The binder covered a surface of helices, loops and an exposed strand edge on a tetrapod acylglycerol lipase, whose sequence here may be just one domain. The design was a 65-residue minibinder. All structures and binding changes came from computational prediction, with nothing measured in the lab.

Target sequence: MGGNVAGVYAAQHPTDISSLTLICPAGLMYPTESKFLKHLKGLEKSGDDQRILLIPSTAGEMEDMLRLCSCVRFKIPQQVLQGLVDVRIPHNEFYRQLFMALVNEKSRHSLQENMNKIVAPTQIIWGKQDQVLDVSGAEVLAGSIRGCQVEILENCGHSVVMERPRKSAKLMTDFLSSIQSTENNKKHE

Starting binder: SEWRREDGFVLEIIRRGEYEVVYRYPEDGSLDPEIVIRKRNSKSKKLVTDSPPLFFGYAVIFFKS

A model of the two together, with the target as the first chain:
């Protein structure tokens, strides 16, 4: 379940949720277009859906995808790139079907359309250099979800958990602790 | 961080206070880790669950008990 689907669920079932953490979610109308969104618009005009940057079929395409998704600047060994491609290729049609469902005109802005219904305590985490889903989405969410926490990570791309695993863990656990502390204070009279 | 291998996943385990954060990296090349956050030392062993990751963003939902 992606960030946009989880956000829509939280909007539609507000009493089921004690808290929500959104990490660079899809489904918004981003004020600034990312490099990836510009690429997608080019593909829609040409109809060439076989060059989706997030579905690599070669080691070179895999390297391009990893550079799009993260702030990695060092050279990745060819063996590693080819190994990743080899294990992913059997799933590429599934990935393509998921991707097409996500960018479908009916659903591509689902989080945008539902975010004002989110009432649970909400945390937003985003890499500042996200080239897949632009960081400008964080301000869109913060403008609509009252009192949410916003954390923008410097020198971090789309793959926030992989790039900053300890920072992500710190942010999420600190958020949960703050919610628990607030609940306990309400019960102490 | 602690690392383990389990049932087609590589786990990165990060302990912070009363919580344990587990990033579950699938060995199938999806590149999107699953996120599980658990309370440690809880008598009730309550699981704080996440949503499955998709390449286009993540969410962690905590349901009311």
């Amino acid at each position: 379940m992606g960030g946009n689907v989880a956000g829509v669920y939280a909007a539609q079932h507000p009493t089921d949720i004690s808290s929500l953490t959104l990490i660079c979610p899809a489904g918004l109308m981003y004020p600034t277009e990312s490099k990836f969104l510009k690429h997608l618009k080019g593909l829609e005009k040409s109809g060439d859906d076989q060059r989706i940057l997030l579905i690599p079929s070669t080691a070179g395409e895999m390297e391009d995808m990893l550079r799009l998704c993260s702030c990695v600047r060092f050279k990745i060994p060819q063996q590693v790139l080819q190994g990743l491609v080899d294990v992913r290729i059997p799933h590429n049609e599934f990935y393509r079907q998921l991707f097409m469902a996500l960018v479908n005109e009916k659903s591509r802005h689902s989080l945008q359309e539902n975010m004002n219904k989110i009432v649970a305590p909400t945390q937003i985490i985003w890499g500042k250099q996200d080239q897949v889903l632009d960081v400008s989405g964080a301000e869109v969410l913060a403008g609509s979800i009252r009192g949410c926490q916003v954390e923008i990570l410097e020198n971090c791309g789309h793959s926030v958990v992989m790039e900053r695993p300890r920072k992500s863990a710190k942010l999420m656990t600190d958020f949960l602790s703050s919610i628990q502390s607030t609940e306990n204070n309400k019960k102490h009279e | 961080s602690e690392w383990r291998r389990e049932d087609g996943f590589v786990l990165e385990i990060i302990r912070r206070g009363e919580y344990e954060v587990v990033y579950r990296y699938p060995e199938d090349g999806s590149l999107d880790p699953e996120i599980v956050i658990r309370k440690r030392n809880s008598k009730s062993k309550k699981l704080v669950t996440d949503s499955p990751p998709l390449f286009f963003g993540y969410a962690v939902i905590f349901f009311k008990s």

## Trial 1: Asp32 and Phe55

The first trial made p.Asp32Phe + p.Phe55Pro in the binder's loops. Asp32 had no lasting contact, while Phe55 lay against target Leu54, Met65 and Cys69. Predicted affinity increased, and this became the working design. Phe32 reached target Met65, Cys69 and Met162, apparently taking over the hydrophobic patch, while Pro55 kept the backbone hydrogen bond to target His158.

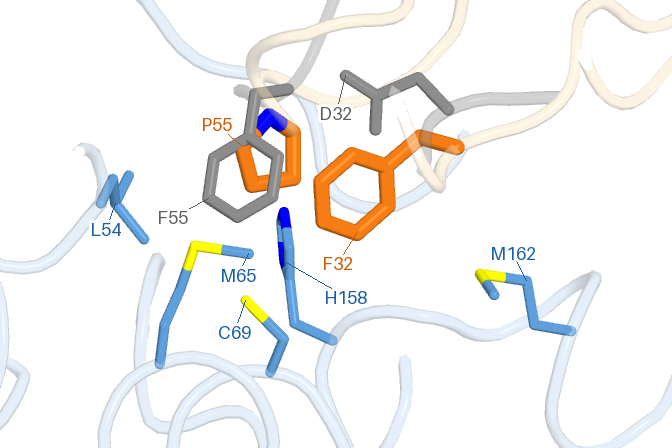
Mutations p.Asp32Phe + p.Phe55Pro near target Met65, Cys69 and His158, with old side chains gray, new ones orange and target residues blue. Dashes in these pictures mark polar contacts in a single prediction; the text goes by what most predictions agree on, which may be fewer bonds.

## Trial 2: Phe32, Pro33 and Thr49

Next came p.Phe32Val + p.Pro33Val + p.Thr49Leu. Phe32 held its new patch, Pro33 touched target Val161 and Met162, and Thr49 grazed target Gly2. The variant came out behind in the prediction. Val32 and Leu49 made no stable contact and Val33 kept only Met162, suggesting that too little nonpolar surface was buried.

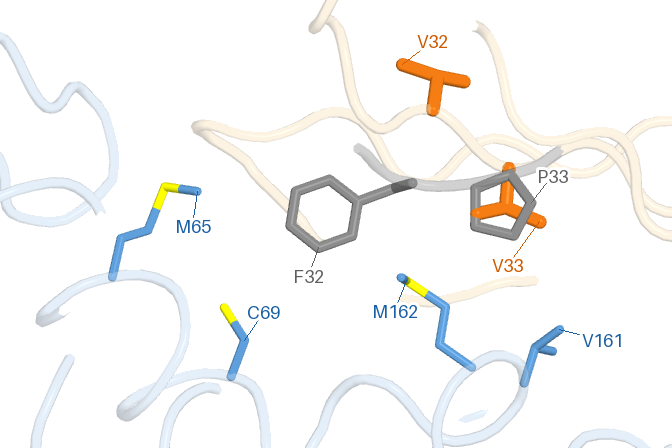
Mutations p.Phe32Val + p.Pro33Val beside target Met65, Cys69, Val161 and Met162.

## Trial 3: Phe56 and Phe63

In p.Phe56Glu + p.Phe63Pro, two aromatics were replaced. Phe56 had rested on target Ala26, Phe99 and Leu102, and Phe63 on target Tyr9 and Ile17. The pair was predicted to stabilize the complex and was carried forward. Glu56 kept a backbone bond to target Ala26 and added one to Gly3, while Pro63 only brushed the surface. The added bond may have helped, but the contacts did not fully explain the result.

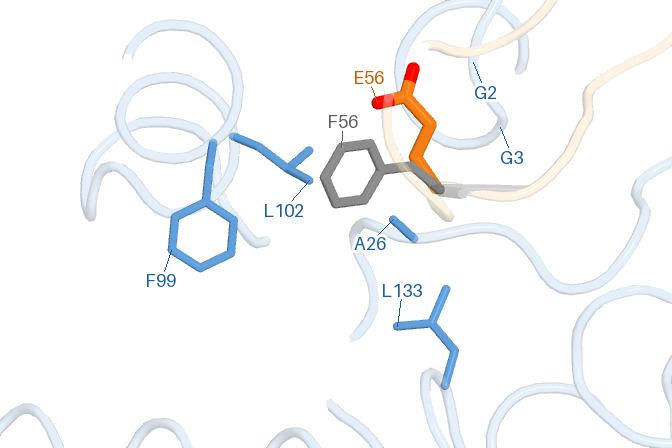
Mutation p.Phe56Glu with target Gly3, Ala26, Phe99 and Leu102.

## Trial 4: Tyr23 and Asp50

This trial combined p.Tyr23Met + p.Asp50Asn. Tyr23 sat against target Val161, Pro165 and Met172 and hydrogen-bonded to the backbone of Pro165 and Ala169; Asp50 skimmed target Met1. A large predicted loss followed. Met23 gave up Met172 and the hydrogen bonds, probably for want of the ring and its hydroxyl. Asn50 lost contact.

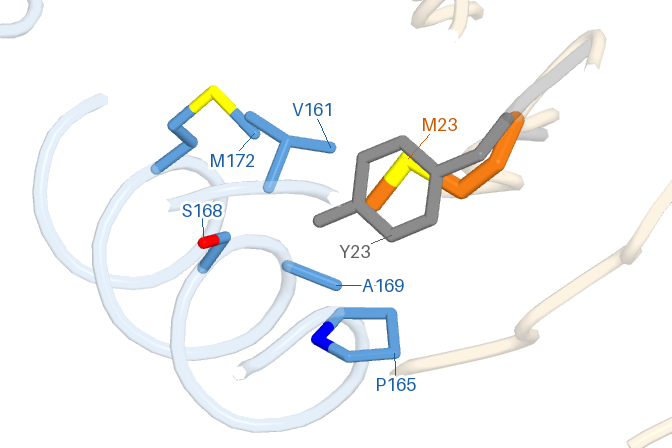
Mutation p.Tyr23Met among target Val161, Pro165, Ala169 and Met172.

## Trial 5: Arg16 and Tyr58

The mutations were p.Arg16Phe + p.Tyr58Val. Arg16, though near positively charged target Lys170, had a salt bridge to Asp174 and a hydrogen bond to Thr173. Tyr58 touched target Ile23 and Val161. Predicted affinity decreased. Phe16 met target Ala169 and Lys170 without either polar link, and Val58 no longer reached Val161; either loss could have mattered.

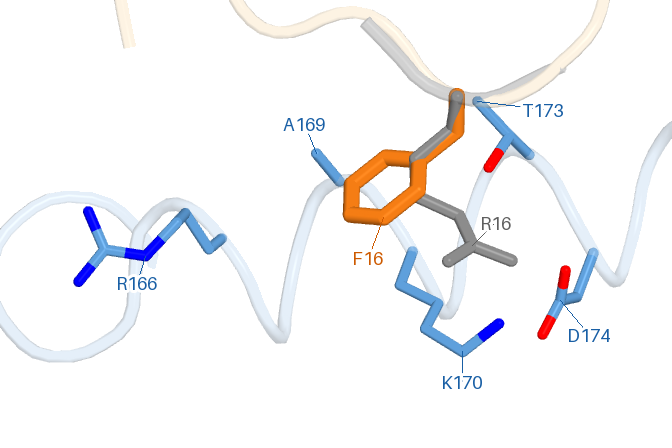
Mutation p.Arg16Phe facing target Lys170, Thr173 and Asp174.

## Trial 6: Leu31, Lys39 and Ile61

Here the binder took p.Leu31Glu + p.Lys39Leu + p.Ile61Ala. Leu31 had nestled against target Met65, Leu66 and Arg88, and Ile61 against target Ala6, Tyr9 and Ile17; Lys39 grazed target Gln180. The set was expected to hurt badly. Glu31 touched only target Met162, Leu39 had no firm contact, and Ala61 had only faint ones. Weakening two hydrophobic anchors was the likely cost.

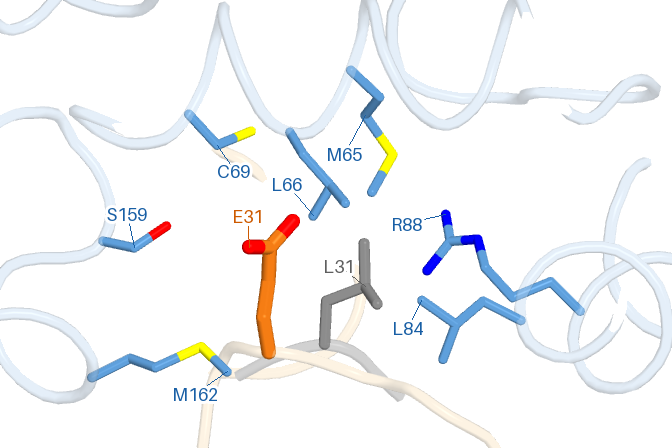
Mutation p.Leu31Glu near target Met65, Leu66, Arg88 and Met162.

## Trial 7: Pro53 and Tyr58

Positive charges entered with p.Pro53Arg + p.Tyr58Lys. Pro53 had leaned on target Tyr95 and Leu98, and Tyr58 on target Ile23 and Val161. The result was a predicted loss. Arg53 shifted to target Phe94 and Tyr95. Lys58, like valine earlier, kept its backbone pairing but missed Val161, hinting that the ring helped span both residues.

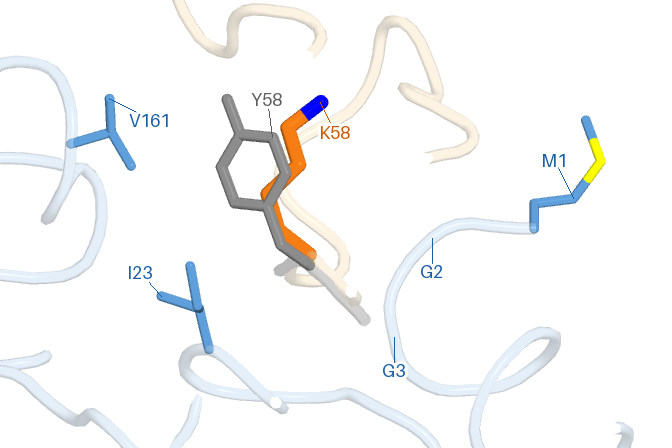
Mutation p.Tyr58Lys beside target Ile23 and Val161.

## Trial 8: Leu31 and Phe62

The pair p.Leu31Lys + p.Phe62Glu altered the leucine on target Met65, Leu66 and Arg88, and a phenylalanine that touched target Leu176 and paired its backbone with Ser18 and Ser19. It was predicted to destabilize the complex severely. Lys31 lost contact, and Glu62 merely touched Ser18, without the strand pairing. Charge probably suited neither largely nonpolar site.

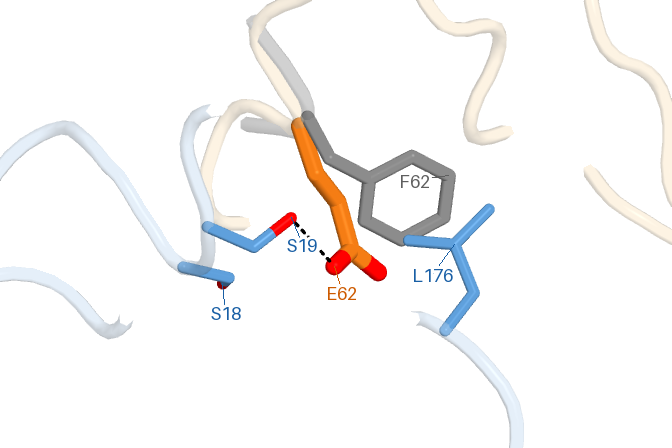
Mutation p.Phe62Glu with target Ser18, Ser19 and Leu176.

## Trial 9: Leu31 and Pro53

With p.Leu31Thr + p.Pro53Trp, the same leucine changed alongside the proline on target Tyr95 and Leu98. Predicted affinity fell. Thr31 only brushed Tyr95, and Trp53 retained just Leu98. Even an uncharged replacement left target Met65 and Leu66, so leucine's size and hydrophobicity both seemed useful.

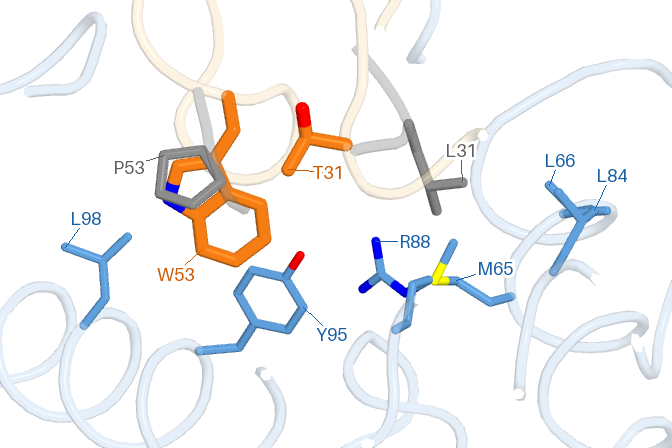
Mutations p.Leu31Thr + p.Pro53Trp near target Met65, Leu66, Tyr95 and Leu98.

## Trial 10: Glu12 and Lys64

Two charges were removed by p.Glu12Leu + p.Lys64Leu. Glu12 had touched target Pro165, and Lys64 ran along target Thr15 to Ser18. This design came out behind in the prediction. Both leucines kept those contacts apart from Thr15, leaving the decline largely unexplained.

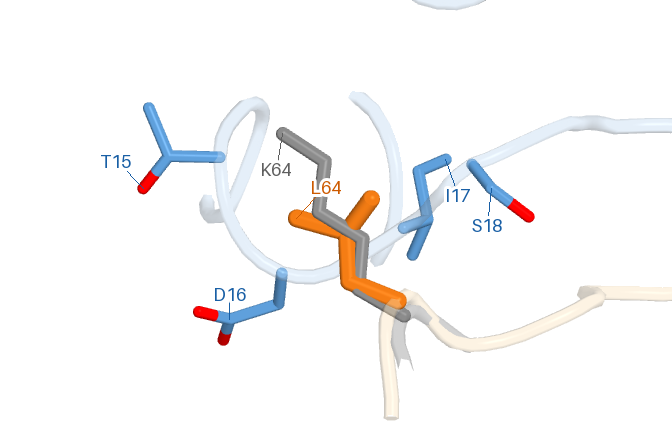
Mutation p.Lys64Leu along target Thr15, Asp16, Ile17 and Ser18.

## Trial 11: Leu47, Asp50 and Phe62

The next set was p.Leu47Val + p.Asp50Ala + p.Phe62Tyr. Leu47 had no persistent contact, Asp50 skimmed target Met1, and Phe62 touched target Leu176. There was a predicted gain, and all three joined the working design. Tyr62 kept the strand pairing and Leu176, added packing on target Ser19, Leu20, Thr21 and Phe175, and hydrogen-bonded to Thr21. Contacts at the other two positions were unchanged, making tyrosine the likeliest contributor, though it was never tested alone.

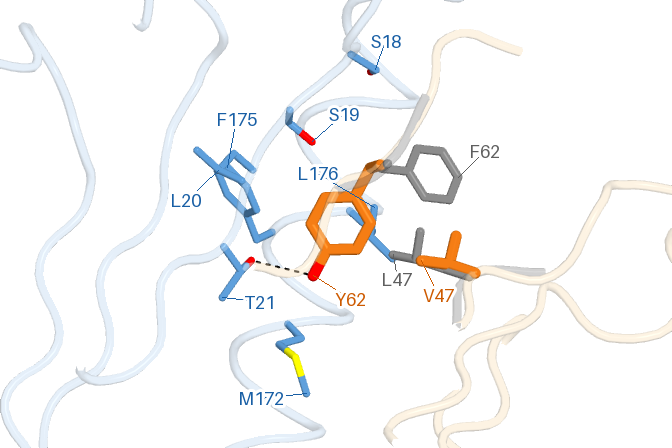
Mutations p.Phe62Tyr + p.Leu47Val with target Thr21, Phe175 and Leu176.

## Trial 12: Tyr19 and Phe32

In p.Tyr19Glu + p.Phe32Met, Tyr19 had covered target Thr173 and Leu176, whereas Phe32 by now touched the target only lightly. Predicted affinity decreased sharply. Glu19 just grazed Thr173, and Met32 made no lasting contact. Trading a ring for a charge beside Leu176 was a plausible cause.

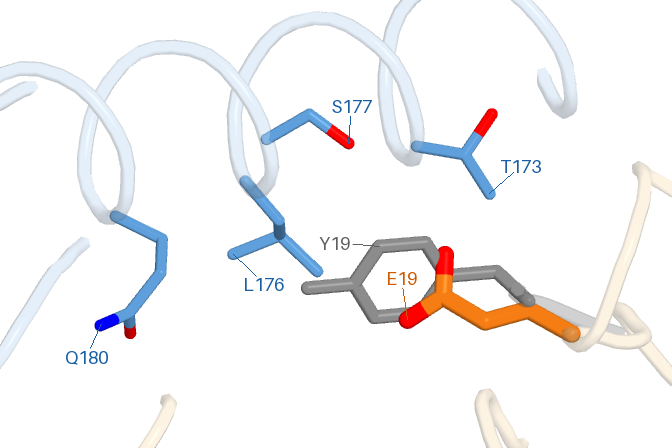
Mutation p.Tyr19Glu opposite target Thr173 and Leu176.

## Trial 13: Glu12 and Tyr23

The binder then carried p.Glu12Leu + p.Tyr23Leu. Glu12 touched target Pro165, and Tyr23 had added a hydrogen bond to target Ser168 to its earlier contacts. The pair fell far behind in the prediction. Leu12 still touched Pro165, but Leu23, like methionine, lost target Met172 and the hydrogen bonds. As p.Glu12Leu had accompanied a milder predicted loss earlier, suspicion fell mainly on position 23.

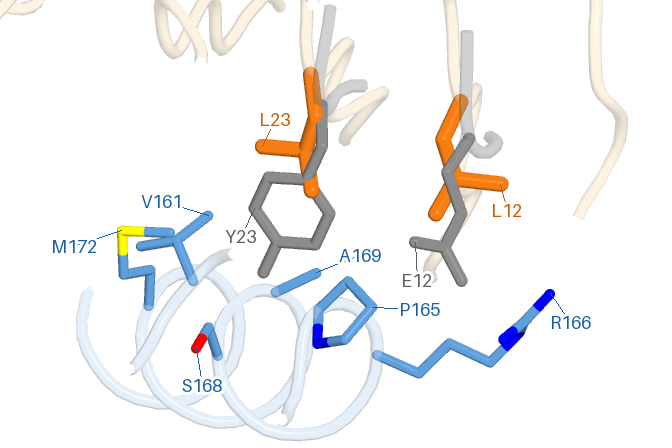
Mutations p.Glu12Leu + p.Tyr23Leu around target Pro165, Ser168 and Met172.

## Trial 14: Tyr25 and Gly29

Small hydroxyl-bearing side chains were introduced by p.Tyr25Thr + p.Gly29Ser. Tyr25 had rested on target Met162, and the Gly29 backbone hydrogen-bonded to target Arg88. The change was expected to hurt. Thr25 lost contact and Ser29 lost the bond, perhaps because threonine was too short and the loop needed glycine's flexibility.

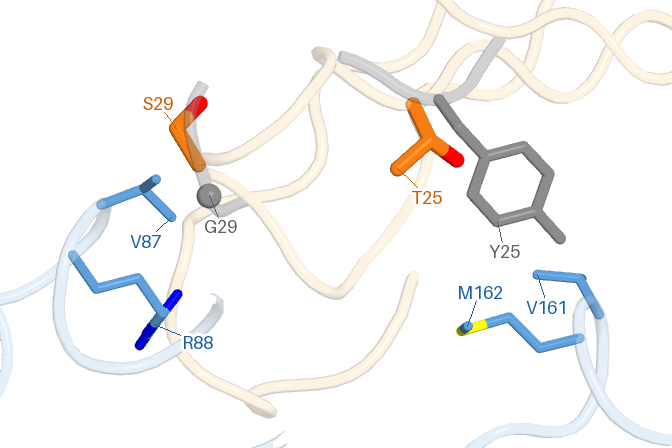
Mutations p.Tyr25Thr + p.Gly29Ser near target Arg88 and Met162.

## Trial 15: Ile14, Tyr23 and Leu54

This trial made p.Ile14Met + p.Tyr23Ile + p.Leu54Trp. Ile14 lay on target Pro165, Arg166 and Ala169, Tyr23 held its hydrogen-bonded site, and binder Leu54 touched target Leu98 and Phe99. The predicted loss was large. Met14 lost contact, Ile23 touched only Pro165 and Arg166, and Trp54 lost Phe99 while gaining a backbone bond to target His158. The binder's sheet had probably loosened against the target helix.

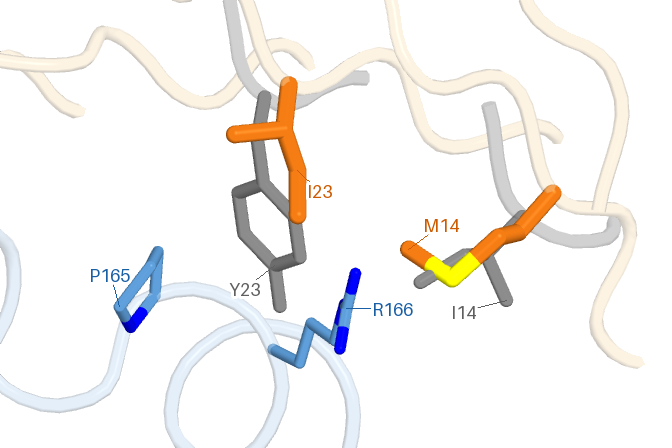
Mutations p.Ile14Met + p.Tyr23Ile near target Pro165 and Arg166, with the old binder overlaid on the new pose.

## The final design

The best design came from trial 11 and carried p.Asp32Phe + p.Leu47Val + p.Asp50Ala + p.Phe55Pro + p.Phe56Glu + p.Phe62Tyr + p.Phe63Pro. It came out far ahead of the start in the prediction, with a confidently modelled interface.

Final binder: SEWRREDGFVLEIIRRGEYEVVYRYPEDGSLFPEIVIRKRNSKSKKVVTASPPLPEGYAVIYPKS

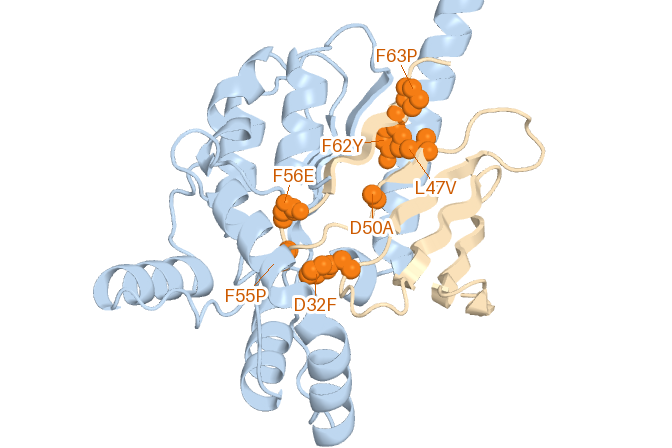
The final complex, with the target pale blue, the binder pale orange and side chains differing from the start as orange spheres.

## What the predictions favored

Although every trial changed several residues, the predictions favored a consistent arrangement. Binder residues 58 to 62 paired with the target's strand edge, with tyrosines at 58 and 62 and a sizable hydrophobic residue at 61. Against the target helix running from Pro165 to Leu176, the preferred binder residues were Ile14, Arg16 for its salt bridge, Tyr19 and especially Tyr23, which combined packing with hydrogen bonds.

Elsewhere in the binder, the predictions favored Tyr25 and Pro33 on target Met162, Gly29 bonded to target Arg88, Leu31 on target Met65 and Leu66, and Pro53 and Leu54 on target Leu98. Phenylalanines at binder positions 55, 56 and 63 appeared dispensable. The changes to avoid were aliphatic replacements for Tyr23, charges at binder positions 19, 31, 53, 58 and 62, and smaller side chains at the hydrophobic anchors.